# Reshaping an antibody against the TrpR-like protein YerC/YecD

The antibody Fv studied here covers a mostly helical surface of YerC/YecD, a bacterial TrpR-like protein. Its light chain meets a cluster of charged side chains, while its heavy chain lies across a cysteine and methionine patch bordered by more charges. All structures and binding outcomes below are computed predictions, with no experimental measurement behind them.

Target: MLKPRQSSCQNLYQALLSMRTPEEISRFCRDLLSKHEIDELSRRWQVACMLAKKIPYTEIERETGLSSATIAKISHWLKRGLGGYKLAIKRLKDKNY

Starting antibody: VH: QVQLLESGAVLARPGTSVKISCKASGFNLAAAIMHWVKQRPGQGLEWIGGNTGYIDLIMYDPKFQGRVTITADTSTSTVFMELSSLRSEDTAVYYCARGFNYSFAYWGQGTLVTVSS VL: DIQMTQSPSSLSASVGDRVTITCKASQDIWEYLSWYQQKPEKAPKSLIYYASHLEDGVPSRFSGSGSGTDYTLTISSLQPEDFATYYCLQIDSSVLTFGGGTKVEIK

Predicted structure:
């Protein structure tokens, strides 16, 4: 069986991009992902935001329950990844609510 | 260890504004989610809005949008809620609370705001 | 917004009674629900988080259960200090919603 690659990933990215509200994203993600997966992704995102604010690892571990190894991996991607975390953080800071 | 200390009771006239403070100790406000909750005399709890400190995101219940401003000062570890254009139905106790581990785990003592003509 | 329908709005009970309070959400909230106890002129106190987990220091006679849209707080044997008003709170959506409250009174 052929392994799906770029067209399957691009179809997923287009589906995500079509969502317009947090409620729509929630419905799509809850169909797509397990509760555990959503909880884990939410904590990884939380860690990325805390790292961008220079919050110490020990406080991040306490707030999120994630290991220092996981926090270090997220720190690596924040600093040297494809810029996805930085872009999302910047756009959320620029919003008016 | 965690403590939330709110500012004192306020007596205000209709049409004016009030700003309530909530001083946090025992945790880093910049890493925290803080909430404001209204309770009119003899009535239930009503969420006003919240501040997600680690992304500087503030959300409001639409019923309060436009009259309420939530702010935070991490240097003084204090969250504020300002309510403008006061009306008699704004007479209530206002609580600050810290969101932690899927609940409002810690609460301030409440600030009574009385709006009278 | 998610509506939380809490019932009953009040009940009378005796010490030792089993008390059951329910919250019904207008949509599936995935167990993102907490329960609070409030005594007169006091701030609310968190009892249960994530639908079924007891907060530290909360007596084991309190329990939470439910999933989807239907959630229950149970007090297995009511004690004198349990006469209070109880609230549920959903935290699944961006706008958070309390139930209307249940006042538990001495019969």
């Amino acid at each position: 069986m052929l392994k799906p690659r770029q067209s399957s990933c691009q179809n997923l990215y287009q589906a995500l991009l079509s969502m317009r509200t947090p409620e729509e994203i929630s419905r799509f993600c809850r169909d797509l992902l397990s509760k555990h997966e959503i909880d884990e992704l939410s904590r990884r995102w939380q860690v990325a935001c805390m790292l961008a604010k220079k919050i110490p690892y020990t406080e991040i571990e306490r707030e999120t329950g994630l290991s220092s190894a996981t926090i270090a991996k997220i720190s690596h991607w924040l600093k040297r990844g494809l810029g996805g975390y930085k872009l999302a953080i910047k756009r959320l800071k620029d919003k008016n609510y | 260890q965690v403590q939330l200390l709110e500012s004192g009771a306020v007596l205000a006239r209709p049409g004016t504004s009030v700003k309530i403070s909530c001083k946090a100790s025992g945790f880093n406000l910049a890493a925290a989610i803080m909430h404001w909750v209204k309770q009119r005399p003899g009535q239930g709890l009503e969420w006003i809005g919240g501040n997600t400190g680690y992304i500087d995101l503030i959300m409001y219940d639409p019923k309060f949008q436009g009259r309420v401003t939530i702010t935070a000062d991490t240097s003084t570890s204090t969250v504020f809620m300002e309510l403008s254009s006061l009306r008699s139905e704004d007479t209530a106790v206002y609580y600050c609370a810290r969101g932690f581990n899927y609940s409002f785990a810690y609460w301030g003592q409440g600030t009574l705001v009385t709006v009278s003509s | 917004d998610i509506q939380m329908t809490q019932s009953p709005s009040s009940l009378s009970a005796s010490v030792g009674d089993r008390v059951t309070i329910t919250c019904k959400a207008s949509q599936d909230i995935w167990e993102y629900l907490s329960w609070y106890q409030q005594k007169p002129e006091k701030a609310p106190k968190s009892l249960i988080y994530y639908a079924s987990h007891l907060e530290d220091g909360v007596p084991s006679r309190f329990s939470g259960s439910g999933s989807g849209t239907d959630y229950t707080l149970t007090i297995s044997s009511l004690q004198p200090e349990d006469f209070a008003t109880y609230y549920c709170l959903q935290i699944d959506s961006s706008v958070l919603t309390f139930g209307g409250g249940t006042k538990v009174e001495i019969k």

Numbering runs sequentially along each chain, not by an antibody scheme. Antibody residues are labelled heavy or light, and all others belong to the target. Each mutant is built from and compared with the working design, the best so far.

## Mutant 1

The antibody bearing arginine in place of both heavy Asn28 and heavy Tyr54 is predicted to bind far worse than the starting design. Heavy Asn28 originally hydrogen-bonds to Glu59, and heavy Tyr54 rests against Gln46, Cys49 and Met50. The mutant cannot be placed reliably, but a charge plausibly suits that largely nonpolar patch poorly.

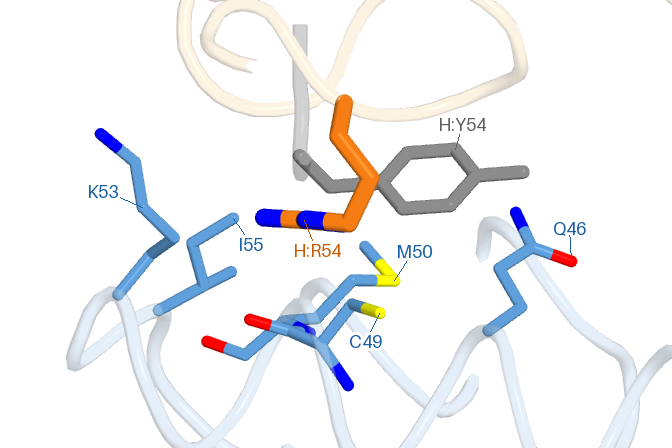
Arginine (new, orange) in place of heavy Tyr54 (old, gray), with target Gln46, Cys49 and Met50 (blue). Each close-up shows one of several predicted models, with close polar atoms joined by dashes; only those that persist from model to model count as bonds in the text.

## Mutant 2

The mutant with lysine in place of heavy Arg98 and arginine in place of light Tyr32 is predicted to be affinity-enhancing, and becomes the working design. Heavy Lys98 keeps the salt bridge to Glu63. Light Arg32 turns a hydrogen bond with Asp39 into a salt bridge, an attraction that may outweigh repulsion from nearby Arg30.

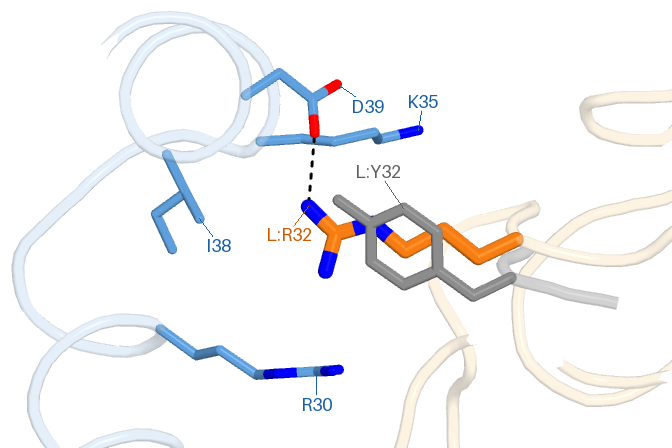
Arginine in place of light Tyr32, with target Arg30 and Asp39.

## Mutant 3

With arginine in place of heavy Lys98, and glycine, aspartate and tyrosine in place of light Trp30, Glu31 and Arg32, modelled binding falls below the working design's. Salt bridges to Glu63 and Lys35 persist, but the one to Asp39 disappears, as does tryptophan's packing against Arg30, Ser34, Lys35 and Ile38. This mutant cannot separate those losses.

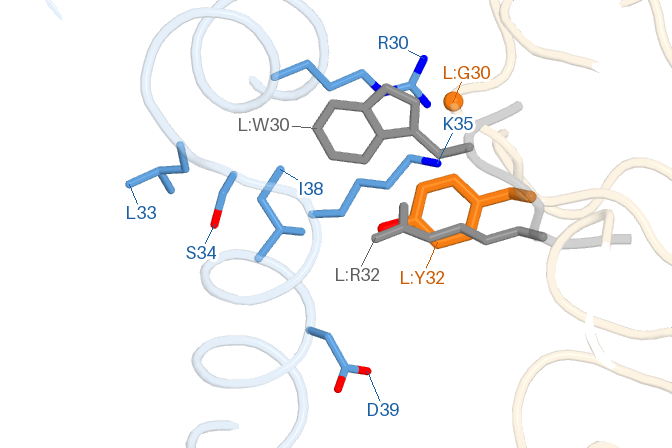
Glycine and tyrosine in place of light Trp30 and Arg32, with target Lys35, Ile38 and Asp39.

## Mutant 4

The antibody bearing aspartate and phenylalanine in place of heavy Phe27 and Ile55, plus glutamate and tyrosine in place of light Trp30 and Glu31, greatly underperforms the working design in prediction. The mutations enlarge a side chain lying against Cys49 and remove the acid paired with Lys35. With no dependable pose, the cause stays uncertain.

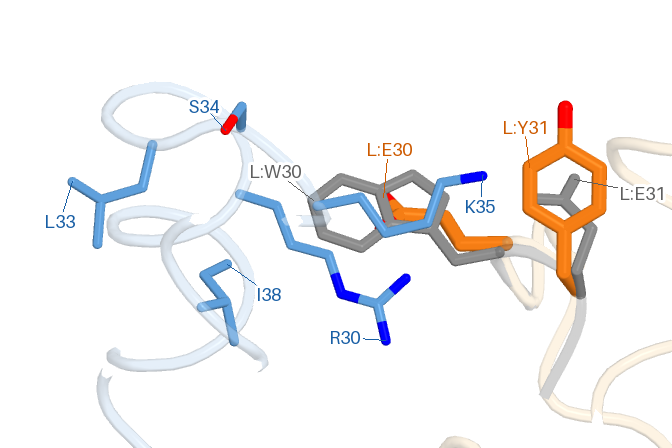
Glutamate and tyrosine in place of light Trp30 and Glu31, overlaid on the earlier design's pose, with target Arg30 and Lys35.

## Mutant 5

The mutant with serine in place of heavy Asn28 and leucine in place of heavy Asp56 is computed to be strongly affinity-lowering. The shorter serine loses the hydrogen bond to Glu59, and leucine cannot keep the salt bridge to Lys53. New backbone hydrogen bonds to Lys53 and Asn96 apparently fail to compensate.

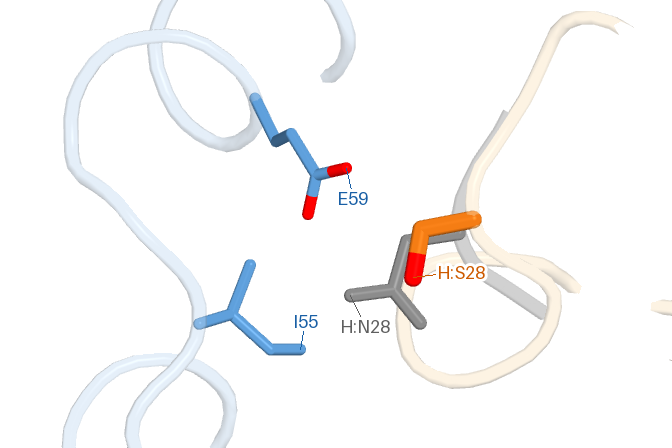
Serine in place of heavy Asn28, with target Ile55 and Glu59.

## Mutant 6

With isoleucine and asparagine in place of heavy Phe27 and Phe100, and tryptophan in place of both light Asp28 and Arg32, predicted binding trails the working design's. Heavy position 100 stops packing against Glu63, and light position 28 lets go of Arg30. Light Trp32 only grazes Asp39, so the missing salt bridge is again a suspect.

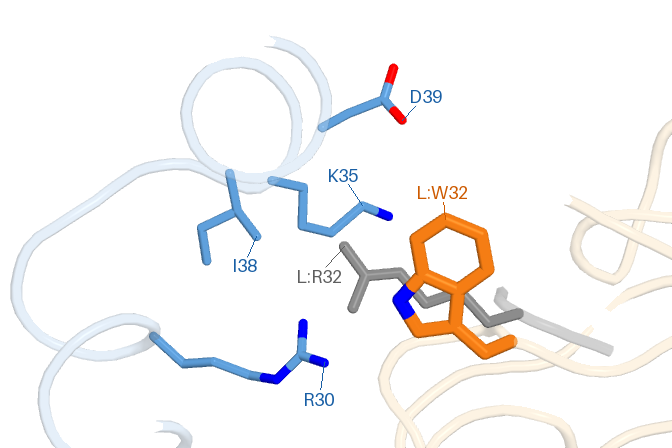
Tryptophan in place of light Arg32, with target Arg30 and Asp39.

## Mutant 7

The antibody bearing valine and lysine in place of heavy Ala30 and Tyr102, plus proline and tryptophan in place of light Trp30 and Asp92, is expected to underperform the working design. Valine gains packing against target Lys53 and Ile55, and the new tryptophan against Ile38. However, heavy Tyr102's hydrogen bond to Asp39 and light Asp92's salt bridge to Arg30 vanish, suggesting that packing is a poor substitute for these polar links.

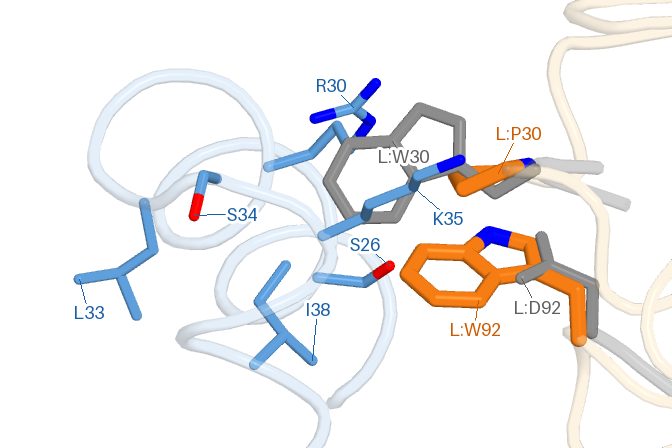
Proline and tryptophan in place of light Trp30 and Asp92, with target Arg30 and Ile38.

## Mutant 8

The mutant with tryptophan and tyrosine in place of heavy Tyr54 and Phe100, and glycine and aspartate in place of light Trp30 and Glu31, is modelled as affinity-enhancing, and all these mutations carry forward. Heavy Trp54 covers Gln46, Cys49 and Met50, perhaps more fully than tyrosine, while heavy Tyr100 stays against Glu63. Light Asp31 keeps the salt bridge to Lys35 and adds packing there.

Light Gly30 gives up most of tryptophan's contact, which appears dispensable here. Both light mutations also occur in mutant 3, so its decline may stem from its other changes.

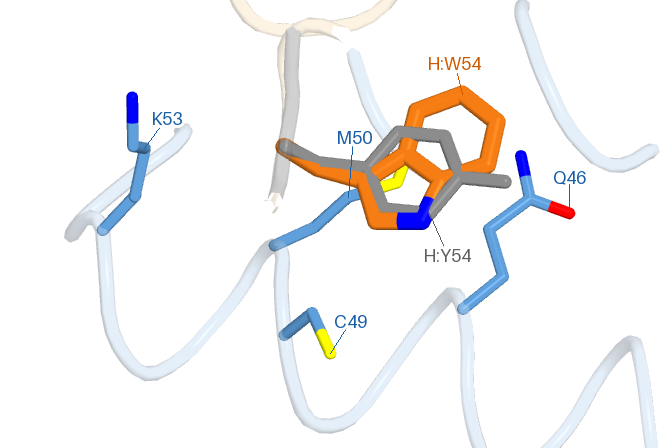
Tryptophan in place of heavy Tyr54, with target Gln46, Cys49 and Met50.

## Mutant 9

With threonine, leucine and histidine in place of heavy Ile55, Tyr100 and Tyr102, and asparagine in place of light Asp31, computed binding falls short of the working design's. Each replacement only brushes its predecessor's partner. Packing against Cys49 and Glu63 fades, along with the hydrogen bond to Asp39 and the salt bridge to Lys35, so the cost may be shared.

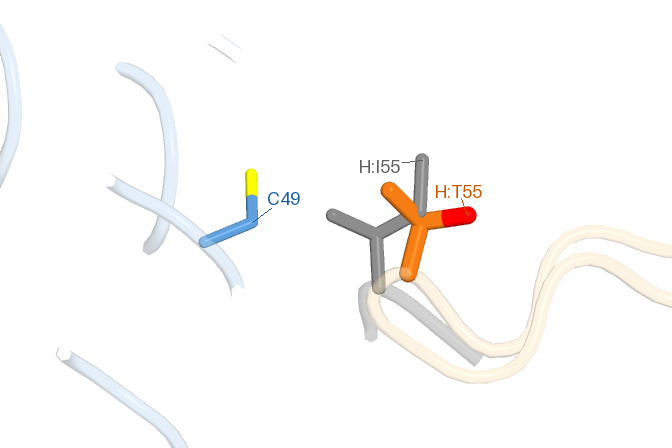
Threonine in place of heavy Ile55, with target Cys49.

## Mutant 10

The antibody bearing glutamate in place of light Asp31 and tyrosine in place of light Arg32 is predicted to underperform the working design. Glutamate still pairs with Lys35. Tyrosine hydrogen-bonds to Asp39 but lacks arginine's salt bridge and its hold on the Lys35 backbone, making it the likelier cause.

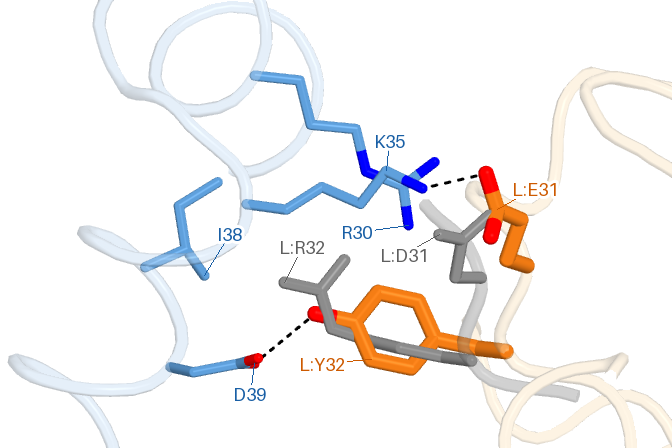
Glutamate and tyrosine in place of light Asp31 and Arg32, with target Lys35 and Asp39.

## Mutant 11

The mutant with leucine in place of both heavy Asn28 and Gly53, isoleucine in place of heavy Leu57 and histidine in place of heavy Gly99 is computed to be affinity-enhancing, and becomes the working design. Heavy Leu28 trades a hydrogen bond for added packing against target Ile55 while still touching Glu59. Heavy Leu53 retains the backbone hydrogen bond to Lys53, and the isoleucine and histidine merely skim Leu92 and Glu63. The new hydrophobic contact may help, though no mutation is tested alone.

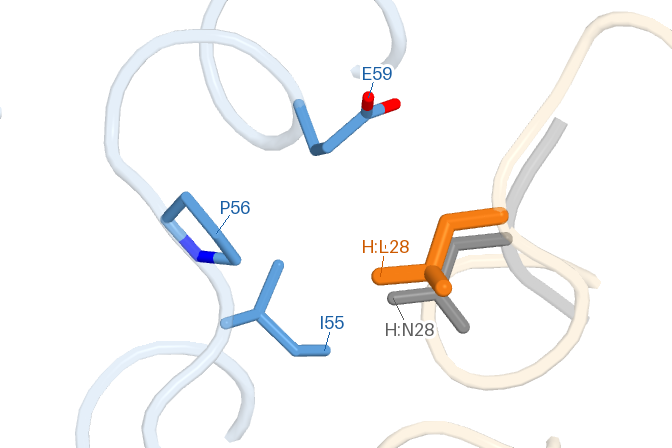
Leucine in place of heavy Asn28, with target Ile55, Pro56 and Glu59.

## Mutant 12

With threonine in place of heavy Trp54 and lysine in place of light Tyr50, modelled binding drops far below the working design's. Threonine reaches Cys49 and Met50 but no longer Gln46. Lysine forms a salt bridge with Asp39, yet gives up tyrosine's packing there and against Lys35. Broad aromatic surfaces seem worth more here than another charge pair.

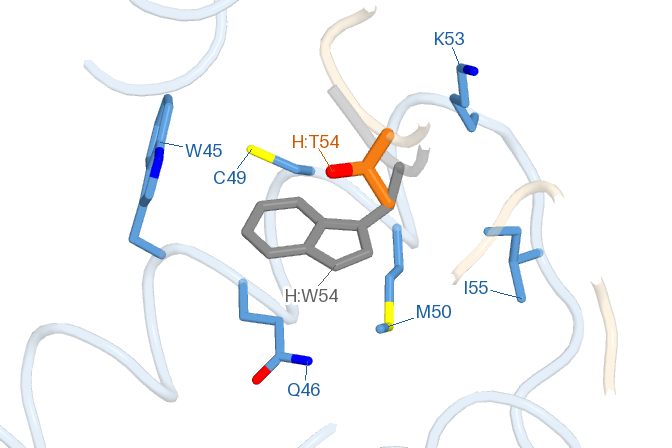
Threonine in place of heavy Trp54, with target Gln46, Cys49 and Met50.

## Mutant 13

The antibody bearing leucine in place of both heavy Phe27 and Tyr102, proline in place of heavy Leu53 and tyrosine in place of light Asp92 is expected to bind far worse than the working design. Heavy positions 53 and 102 lose their hydrogen bonds to Lys53 and Asp39. Light Tyr92 leans on Ser26 instead of pairing with Arg30. As in mutant 7, lost polar links are a plausible explanation.

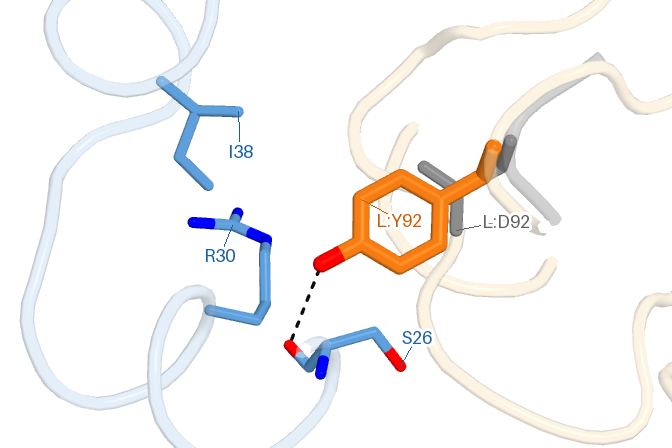
Tyrosine in place of light Asp92, with target Ser26 and Arg30.

## Mutant 14

The mutant with threonine in place of heavy Ile57, and leucine, tyrosine and glycine in place of light Asp28, Asp31 and Ser94, is predicted to be affinity-lowering. Threonine gains a hydrogen bond to Asn96, and light position 94 has no lasting contact either way. Removing the aspartates breaks salt bridges to Arg30 and Lys35, at least one of which probably matters.

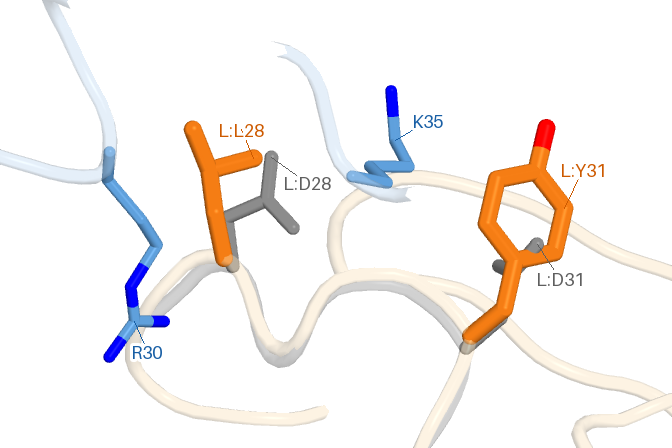
Leucine and tyrosine in place of light Asp28 and Asp31, with target Arg30 and Lys35.

## Mutant 15

With phenylalanine in place of both heavy Ala31 and Trp54, computed binding lags far behind the working design's. No trustworthy pose emerges to explain it. The alanine sits against target Ile55, where a ring might not fit, and phenylalanine offers Gln46, Cys49 and Met50 less surface than tryptophan.

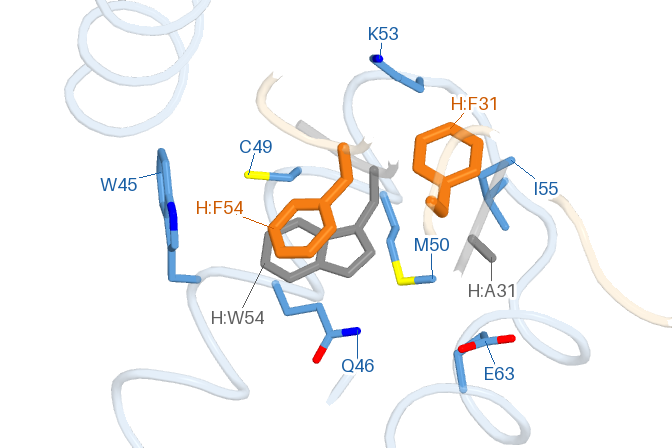
Phenylalanine in place of heavy Ala31 and Trp54, with target Cys49, Met50 and Ile55.

## Mutant 16

The antibody bearing phenylalanine in place of heavy Tyr100 and arginine in place of light Asp28 is predicted to perform like the working design, which stays unchanged. Phenylalanine still lies against Glu63, suggesting the hydroxyl is optional. Light Arg28 loses the salt bridge and backbone hydrogen bond to Arg30 at no evident cost, which points toward the Lys35 bridge as the larger loss in mutant 14.

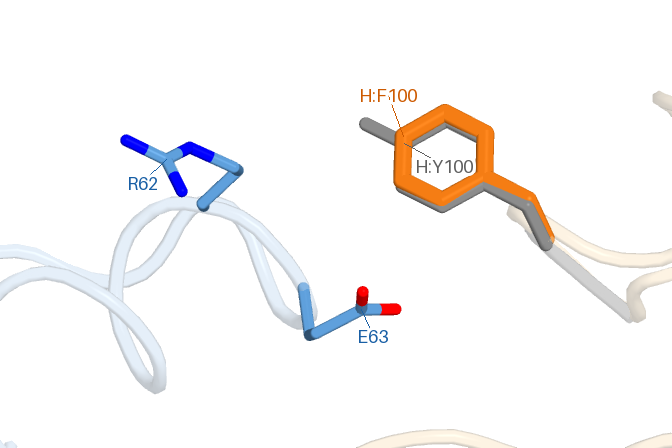
Phenylalanine in place of heavy Tyr100, with target Arg62 and Glu63.

## The resulting design

The best design overall is mutant 11, which also carries the mutations of mutants 2 and 8. It is predicted to bind far better than the start, with a confidently modelled interface.

Final antibody: VH: QVQLLESGAVLARPGTSVKISCKASGFLLAAAIMHWVKQRPGQGLEWIGGNTLWIDIIMYDPKFQGRVTITADTSTSTVFMELSSLRSEDTAVYYCAKHYNYSFAYWGQGTLVTVSS VL: DIQMTQSPSSLSASVGDRVTITCKASQDIGDRLSWYQQKPEKAPKSLIYYASHLEDGVPSRFSGSGSGTDYTLTISSLQPEDFATYYCLQIDSSVLTFGGGTKVEIK

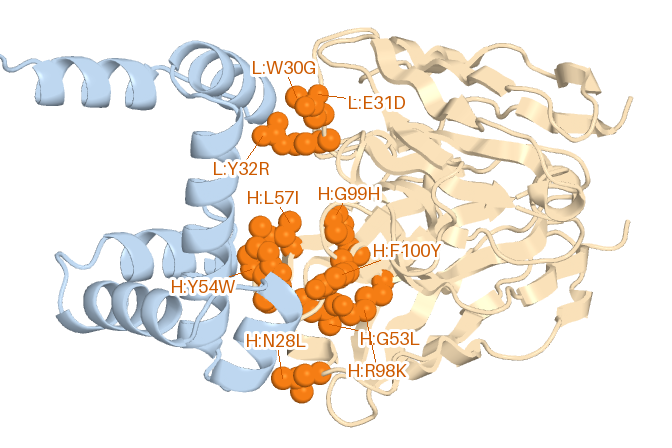
The whole final complex, with the target pale blue, the antibody pale orange and side chains that differ from the start as orange spheres.

## What this target wants

Because mutations come in groups, preferences at single positions are inferences. On the heavy chain, the predictions favor nonpolar coverage: tryptophan at position 54 over Gln46, Cys49 and Met50, isoleucine at 55 against Cys49 and Ile89, and leucine at 28 with a small alanine at 31 against target Ile55. Around these, heavy Asp56 pairs with Lys53, heavy Lys98 and an aromatic ring at heavy 100 meet Glu63, and heavy Tyr102 hydrogen-bonds to Asp39.

On the light chain, they favor complementary charges: acids at positions 31 and 92 for Lys35 and Arg30, and arginine at 32 for Asp39, supported by light Tyr50. Light positions 28 and 30 appear more forgiving.

The predictions argue against shrinking or charging heavy position 54, enlarging heavy Ala31, or trading the salt bridges of heavy 56 and light 31, 32 and 92 for uncharged bulk.